Designing a helical minibinder for a DjlA N-terminal domain protein

How does a small protein cover a greasy surface while also accommodating the polar groups around it? That is the problem posed by this target, a co-chaperone DjlA N-terminal domain-containing protein from a Halobacteriovoraceae bacterium. Its site mixes aliphatic and aromatic side chains with charges and exposed backbone.

Target sequence: MMSVLNFFKNITYSPEVKKYSQLYDQLAKEHPNVDEKNLVLASCISGLLARVAYVDFHLSEDEVDKITQLIADWDFHADFDAKIIAELATDHIKEMAGLENHLYVYPLKEFLTKDQRYSILQSLFLVAASDGNVEAVESEEIRIIAKGLELSNQHFVVARSEVAKYLKALRN

The starting binder, with 64 residues and three helices: MISEKQKELLESLAKELKEIKESGNSEHDFSMFLIVIIMAAIVLKAGSKEAADLFVELMEEVKQ

Folding the sequences together gives this model.
Amino acid sequence: MMSVLNFFKNITYSPEVKKYSQLYDQLAKEHPNVDEKNLVLASCISGLLARVAYVDFHLSEDEVDKITQLIADWDFHADFDAKIIAELATDHIKEMAGLENHLYVYPLKEFLTKDQRYSILQSLFLVAASDGNVEAVESEEIRIIAKGLELSNQHFVVARSEVAKYLKALRN
Amino acid sequence: MISEKQKELLESLAKELKEIKESGNSEHDFSMFLIVIIMAAIVLKAGSKEAADLFVELMEEVKQ
């Protein structure tokens, strides 16, 4: 449990990793009642989704702030604080370039069930396919992430197919 | 810049989120978190004021 945050602290060899470690320390201090495990898990999930979304910031800072505030005002009944989720979902996007997938997948494979990790795989395809077909580069990145999450090639193939079927069933 | 498919997906996800929220079953808390983050990622991927406005509208409807 403490090893997840110590993992980030012990690999502070680059500005990007160091910045993430400092961010986690700051968020933990600001939200002392939030479980550090869930903070780290939310960070890793948000990072993987943002990476696959290929975000290039066409939205203004004001629009991002509005989205952040609405998420932060959301009343979750879960272990996750909405304010922290909003900060992670919007602030981490600017910092997603260059980090290796193992920083994100390691906590997820250690602390989530296989079913939860499969749900993440489906979510990656949903985001990637949201505006059309999944490009080969996106599909290969998702395959690498699935392997890091210790999901089989069969899981990858089925998730891709199920998401495609779901999207096709939407009325468009 | 928001495609018709993106609009339909966001609307479908918001509907699912509302159903889970109304069930009151805490076993679905991970699913609720994941749906909200998926919606945010889709809006940011679309990168338009139209997408952001739709997200706001949908989240307010779910909240009610």

Every structure here, and every gain, loss or neutral effect, is a computational estimate rather than a measurement. Each variant mutates the binder and is compared with the reference, the best design up to that point. Mutations carry forward only when a variant becomes the reference.

1. What does L9Y+K49G do? In helix 1, L9 rests against target S130, Y166, L167 and L170; in helix 3, K49 meets target E63. Prediction: The pair is disfavored by the calculation. Y9 adds target L126, G49 keeps little contact, and binder E8 loses target R171 and N172. The ring may be too bulky, or glycine may weaken its helix.

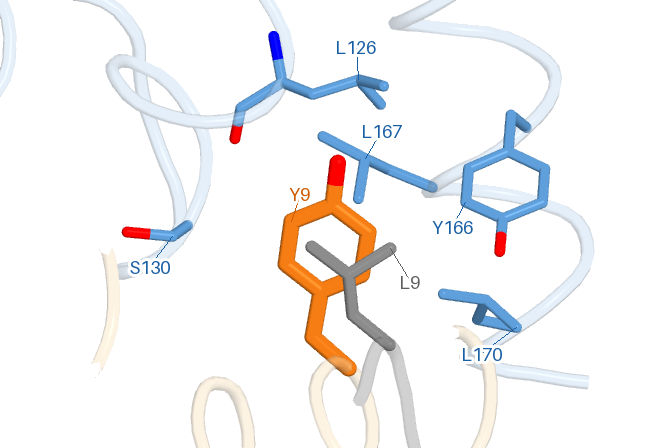
L9Y, with the old side chain in gray, the new one in orange, and target L126, S130, Y166, L167 and L170 in blue. Throughout, dashed lines are the polar contacts of just the one model drawn; a bond that most other predictions lack is treated as absent in the text.

2. What happens with D53W, at a helix 3 position that only grazes target K66? Prediction: Binding is expected to stay about the same. W53 merely brushes target E63 and K66, so the large ring apparently finds nowhere to bury itself.

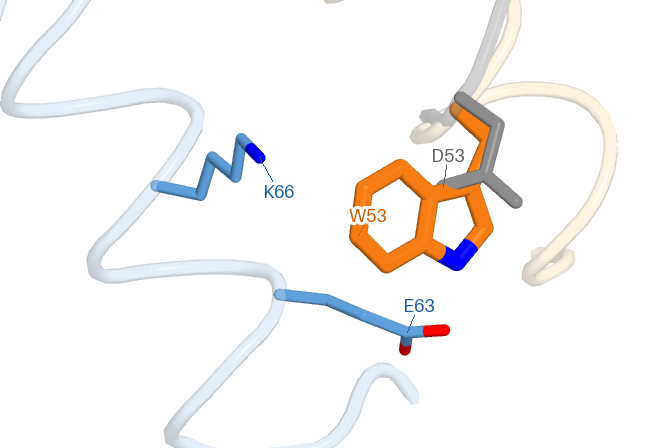
D53W beside target E63 and K66.

3. How does L9K+V43W fare? L9 sits among target S130, Y166, L167 and L170, while V43 in helix 2 skims target L59 and I67. Prediction: This variant is predicted to impair binding severely. The binder cannot be placed reliably, so its new contacts are unknown. A charge among nonpolar groups or an oversized tryptophan could each be responsible.

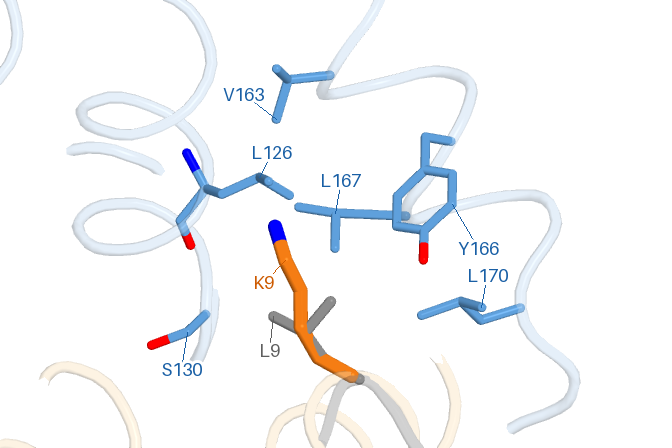
L9K, overlaid on the reference pose, with target L126, S130, Y166, L167 and L170.

4. What about E8Y+L13M, both in helix 1? E8 contacts target R171 and N172, hydrogen bonding to the latter's backbone, and L13 hardly reaches target Y166. Prediction: The calculation disfavors the change. Y8 lies against target L170 instead, and M13 has no consistent target partner. Variant 2 loses the same hydrogen bond without penalty, so that loss alone is an unlikely explanation.

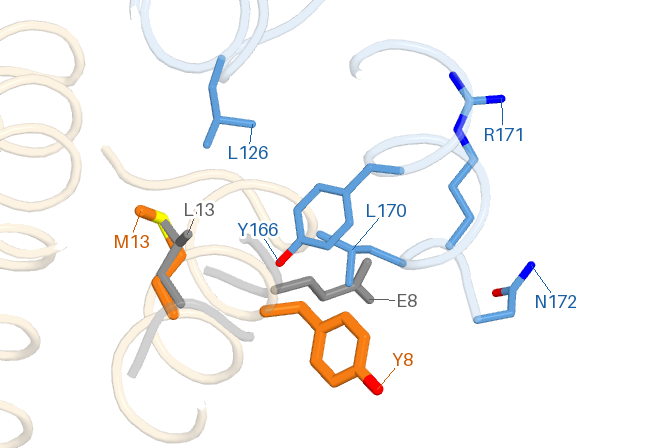
E8Y+L13M with target Y166, L170, R171 and N172.

5. What follows from K45R+K63D? In helix 2, K45 touches target A53, hydrogen bonds to the backbone of V127 and A128, and forms a salt bridge with E138. In helix 3, K63 leans on target W74. Prediction: Little change in binding is computed. R45 bonds to the backbone of target V52, A53 and A128 and pairs with both D131 and E138, while D63 largely lets go of target W74. Either positive side chain may suit this acidic spot, or a gain and a loss may cancel.

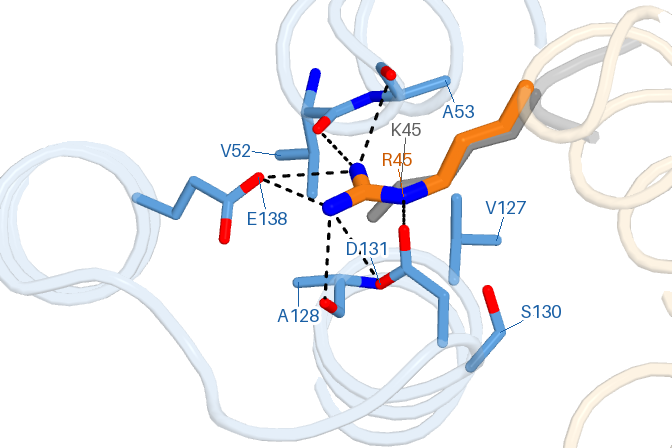
K45R among target V52, A53, A128, D131 and E138.

6. How does the design respond to L13F+F33Y? L13 has only a glancing contact with target Y166, whereas F33 in helix 2 nestles against target A42, I45, F80 and I85. Prediction: Together they are predicted to impair binding. F13 reaches target L126, but Y33 loses target A42 and I45. A hydroxyl may sit poorly in this nonpolar pocket, although L13F could also be at fault.

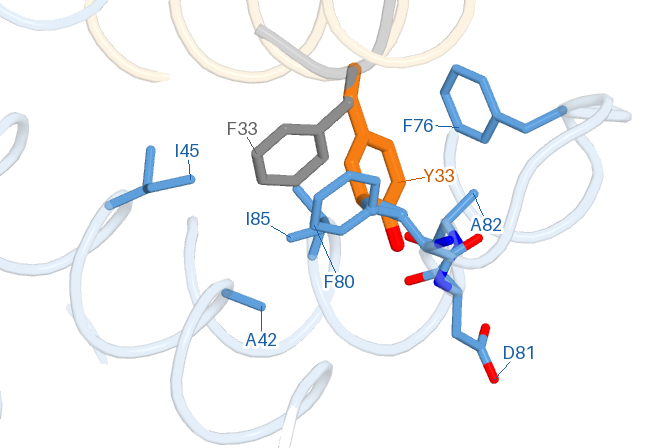
F33Y with target A42, I45, F80 and I85.

7. What does K5Q do in helix 1, where the lysine lightly touches target S130 and N172? Prediction: It is predicted to improve binding, and this variant becomes the reference. Q5 hydrogen bonds to target R171 and the backbone of A129 and S130, and also contacts L167. Glutamine's amide can both donate and accept hydrogen bonds, which probably outweighs binder E8's lost contacts with target R171 and N172.

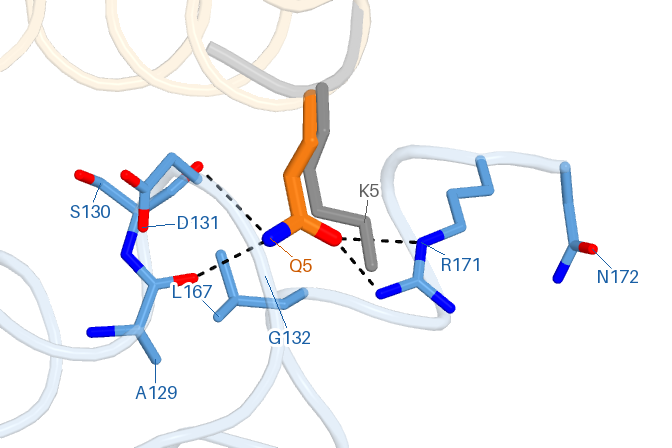
K5Q with target A129, S130, L167 and R171.

8. What comes of N25S+V62Y? The binder's loop residue N25 has no regular target contact, and V62 in helix 3 touches target W74. Prediction: The calculation finds little difference. S25 just reaches target H77, and Y62 stays on target W74 without finding another partner. Binder Q5 loses its bond to target R171, hinting that this bond is dispensable.

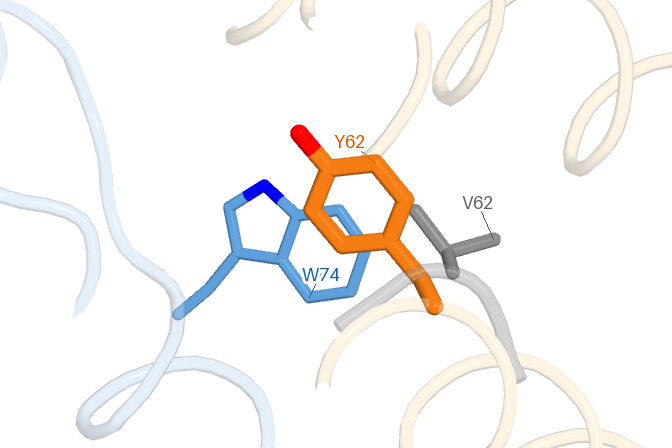
V62Y beside target W74.

9. How does I37L fare in helix 2, where isoleucine meets target L49 and I85? Prediction: The computed effect is neutral. L37 keeps both partners and adds target I45, but the two similarly sized hydrophobic side chains seem to serve equally well here.

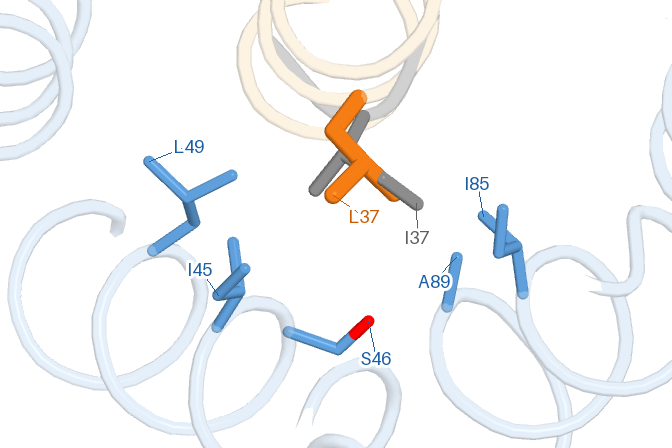
I37L with target I45, L49 and I85.

10. What about I2K+F33M? I2 in helix 1 makes no lasting target contact, and F33 occupies the pocket of target A42, I45, F80 and I85. Prediction: The pair is favored by the calculation and joins K5Q in the reference. K2 contacts target D131, while M33 exchanges target I45 for F76. Flexible methionine may follow the pocket's shape better than a rigid ring, though this variant cannot divide the credit.

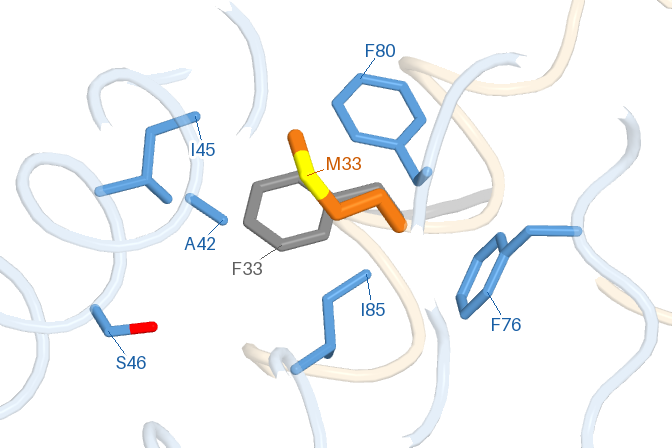
F33M with target A42, I45, F76, F80 and I85.

11. What happens when I37R puts a charge where isoleucine touches target L49 and I85? Prediction: Modelled binding holds roughly steady. R37 retains target I85 and forms a salt bridge with D75. Its long chain probably preserves some packing while carrying the charge to an acidic partner.

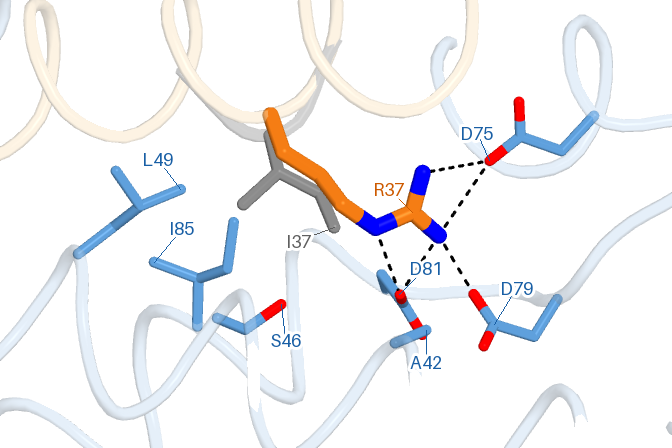
I37R with target L49, D75 and I85.

12. What is the effect of I37S+K63L? I37 lies against target L49 and I85; K63 now contacts target W74 and forms a salt bridge with D73. Prediction: The variant is neither favored nor disfavored. S37 makes only faint contacts, and L63 keeps target W74 without the salt bridge. Neighboring contacts shift, but they do not clearly explain why these losses are tolerated.

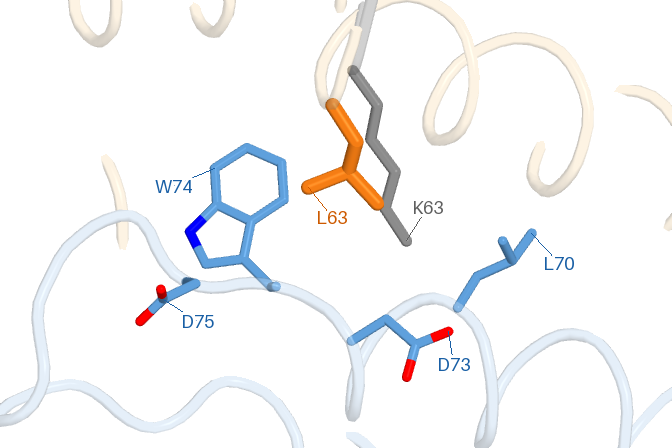
K63L with target D73 and W74.

13. What does S26P do at the start of helix 2, where serine brushes target H77 and D79? Prediction: No appreciable change in binding is expected. P26 still grazes target H77. Proline is often tolerated in a helix's first turn, which may apply here.

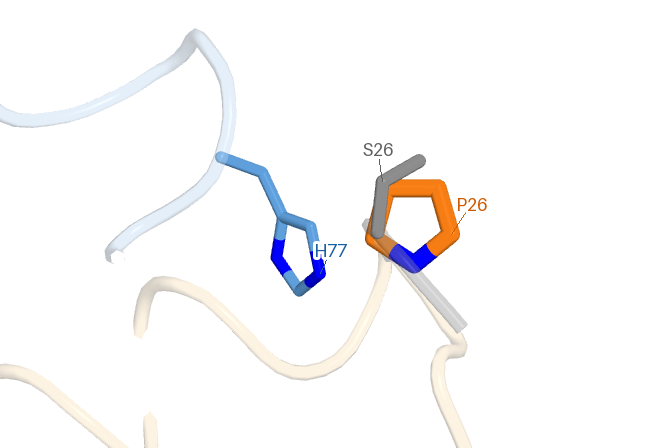
S26P beside target H77.

14. How does L9F fare in place of the leucine against target S130, Y166, L167 and L170? Prediction: This single mutation is predicted to impair binding. F9 keeps those partners and adds target L126 and A129, so touching more residues does not guarantee a better fit. With variants 1 and 3, this suggests a preference for a moderately sized aliphatic side chain.

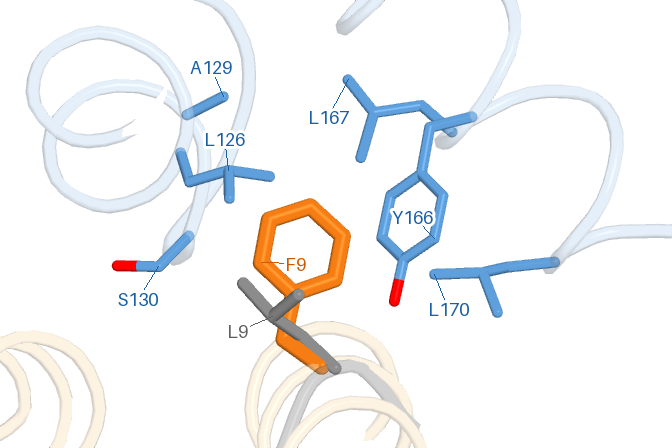
L9F with target L126, A129, S130, Y166, L167 and L170.

15. What happens when M33F restores the ring, with K2 still in place? M33 contacts target A42, F76, F80 and I85. Prediction: The reversal is disfavored by the calculation. F33 regains target I45 and gives up F76. This isolates methionine's advantage, plausibly its flexibility, and supports its role in variant 10.

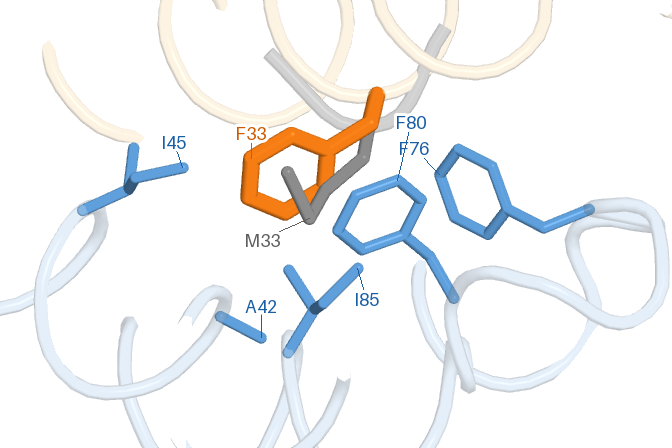
M33F with target A42, I45, F76, F80 and I85.

16. What about D29P+M32F, early in helix 2? D29 hydrogen bonds to target H77, touches F80 and sits near the like-charged D79. M32 rests on target W74 and F76. Prediction: Computed binding is essentially unchanged. P29 touches target H77 and F80 without hydrogen bonds, and F32 adds target H77. Relief of charge repulsion may offset the lost bonds.

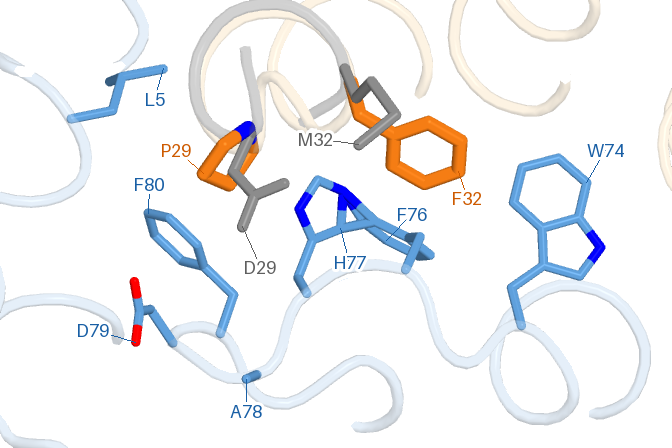
D29P+M32F with target W74, F76, H77, D79 and F80.

17. What follows from A40K+A52D? A40 in helix 2 skims target I71 and A89, and A52 in helix 3 touches target L59. Prediction: The calculation puts this variant about level with the reference. K40 reaches target L70 and forms a salt bridge with D73. D52 has no stable target contact, and binder L17 and K21 lose target W74, so gains and losses may balance.

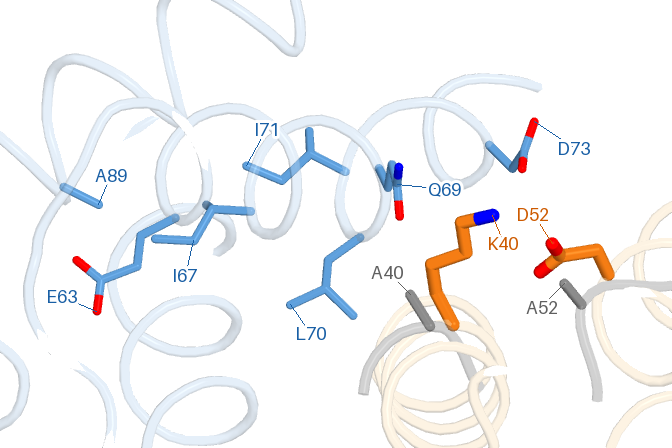
A40K+A52D with target L70, I71, D73 and A89.

18. How does V36I+I37L fare in the middle of helix 2? V36 contacts target I71 and F76, and I37 contacts target L49 and I85. Prediction: The pair is predicted to improve binding and enters the reference. I36 lies against target I71 and W74, while L37 spans target I45, L49, I85 and A89, probably filling the nonpolar surface more snugly. I37L alone is neutral in variant 9, which points to V36I or a joint effect, although that comparison predates M33.

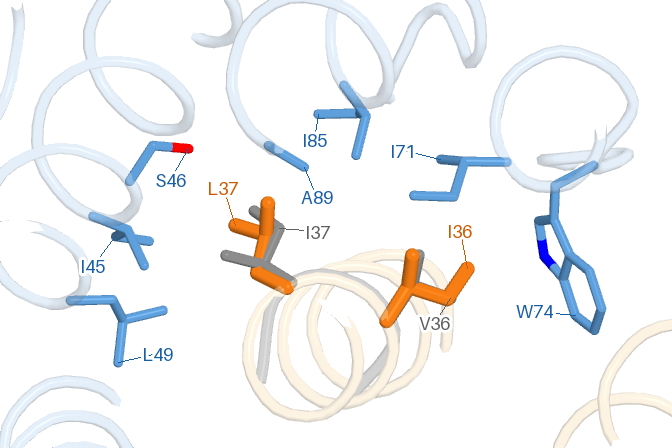
V36I+I37L with target I45, L49, I71, W74, I85 and A89.

19. What does K21H do in helix 1, where lysine leans on target W74? Prediction: Binding is predicted to remain much the same. H21 touches the same tryptophan, suggesting that this contact does not depend on lysine's charge.

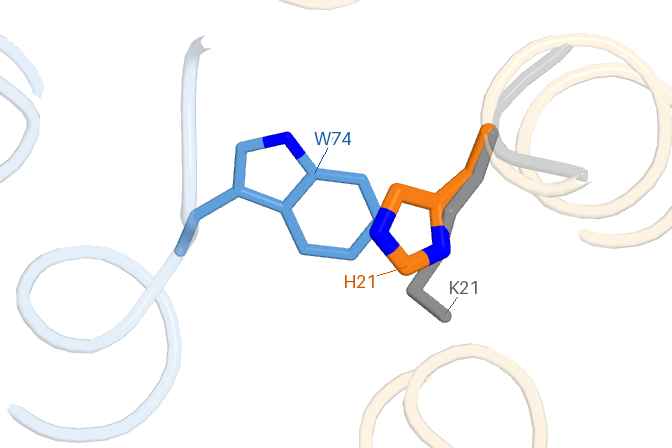
K21H beside target W74.

The best design overall is variant 18, which carries I2K+K5Q+F33M+V36I+I37L. The calculation favors it strongly over the start, and its interface is predicted with confidence.

Final sequence: MKSEQQKELLESLAKELKEIKESGNSEHDFSMMLIILIMAAIVLKAGSKEAADLFVELMEEVKQ

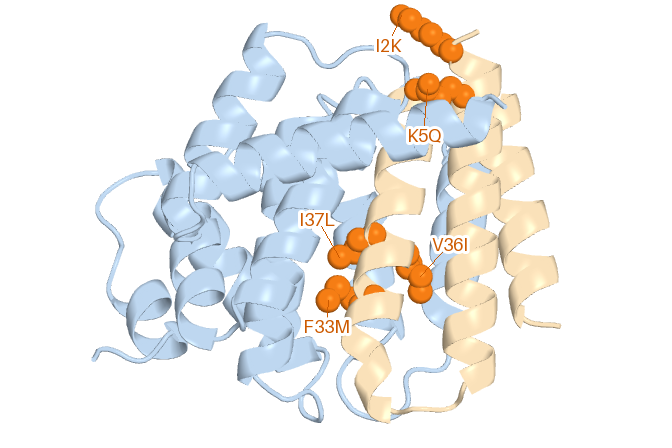
The final complex, with the target in pale blue, the binder in pale orange and the side chains that differ from the start as orange spheres.

What does this target want from a binder? The predictions favor a hydrophobic face on helix 2, with flexible M33 against target F76, F80 and I85, and aliphatic I36 and L37 beside it. Position 37 is fairly forgiving, tolerating arginine and, alongside K63L, serine. Binder F30, L34, I38, A41, I42 and L44 extend this face, and F55, V56 and M59 in helix 3 cover target I67, L70, I71 and W74, though no variant tests these binder positions.

Around that core, the predictions favor glutamine at binder position 5, bonding to the backbone of target A129 and S130, and leucine at position 9 against target Y166, L167 and L170. A positive side chain at binder position 45 pairs with target D131 and E138. The calculations argue against aromatic rings at binder positions 9 and 33 and, most strongly, against L9K+V43W. Extra bulk at positions 53 and 62, or new salt bridges from 37 and 40, brings no predicted advantage in the combinations tried.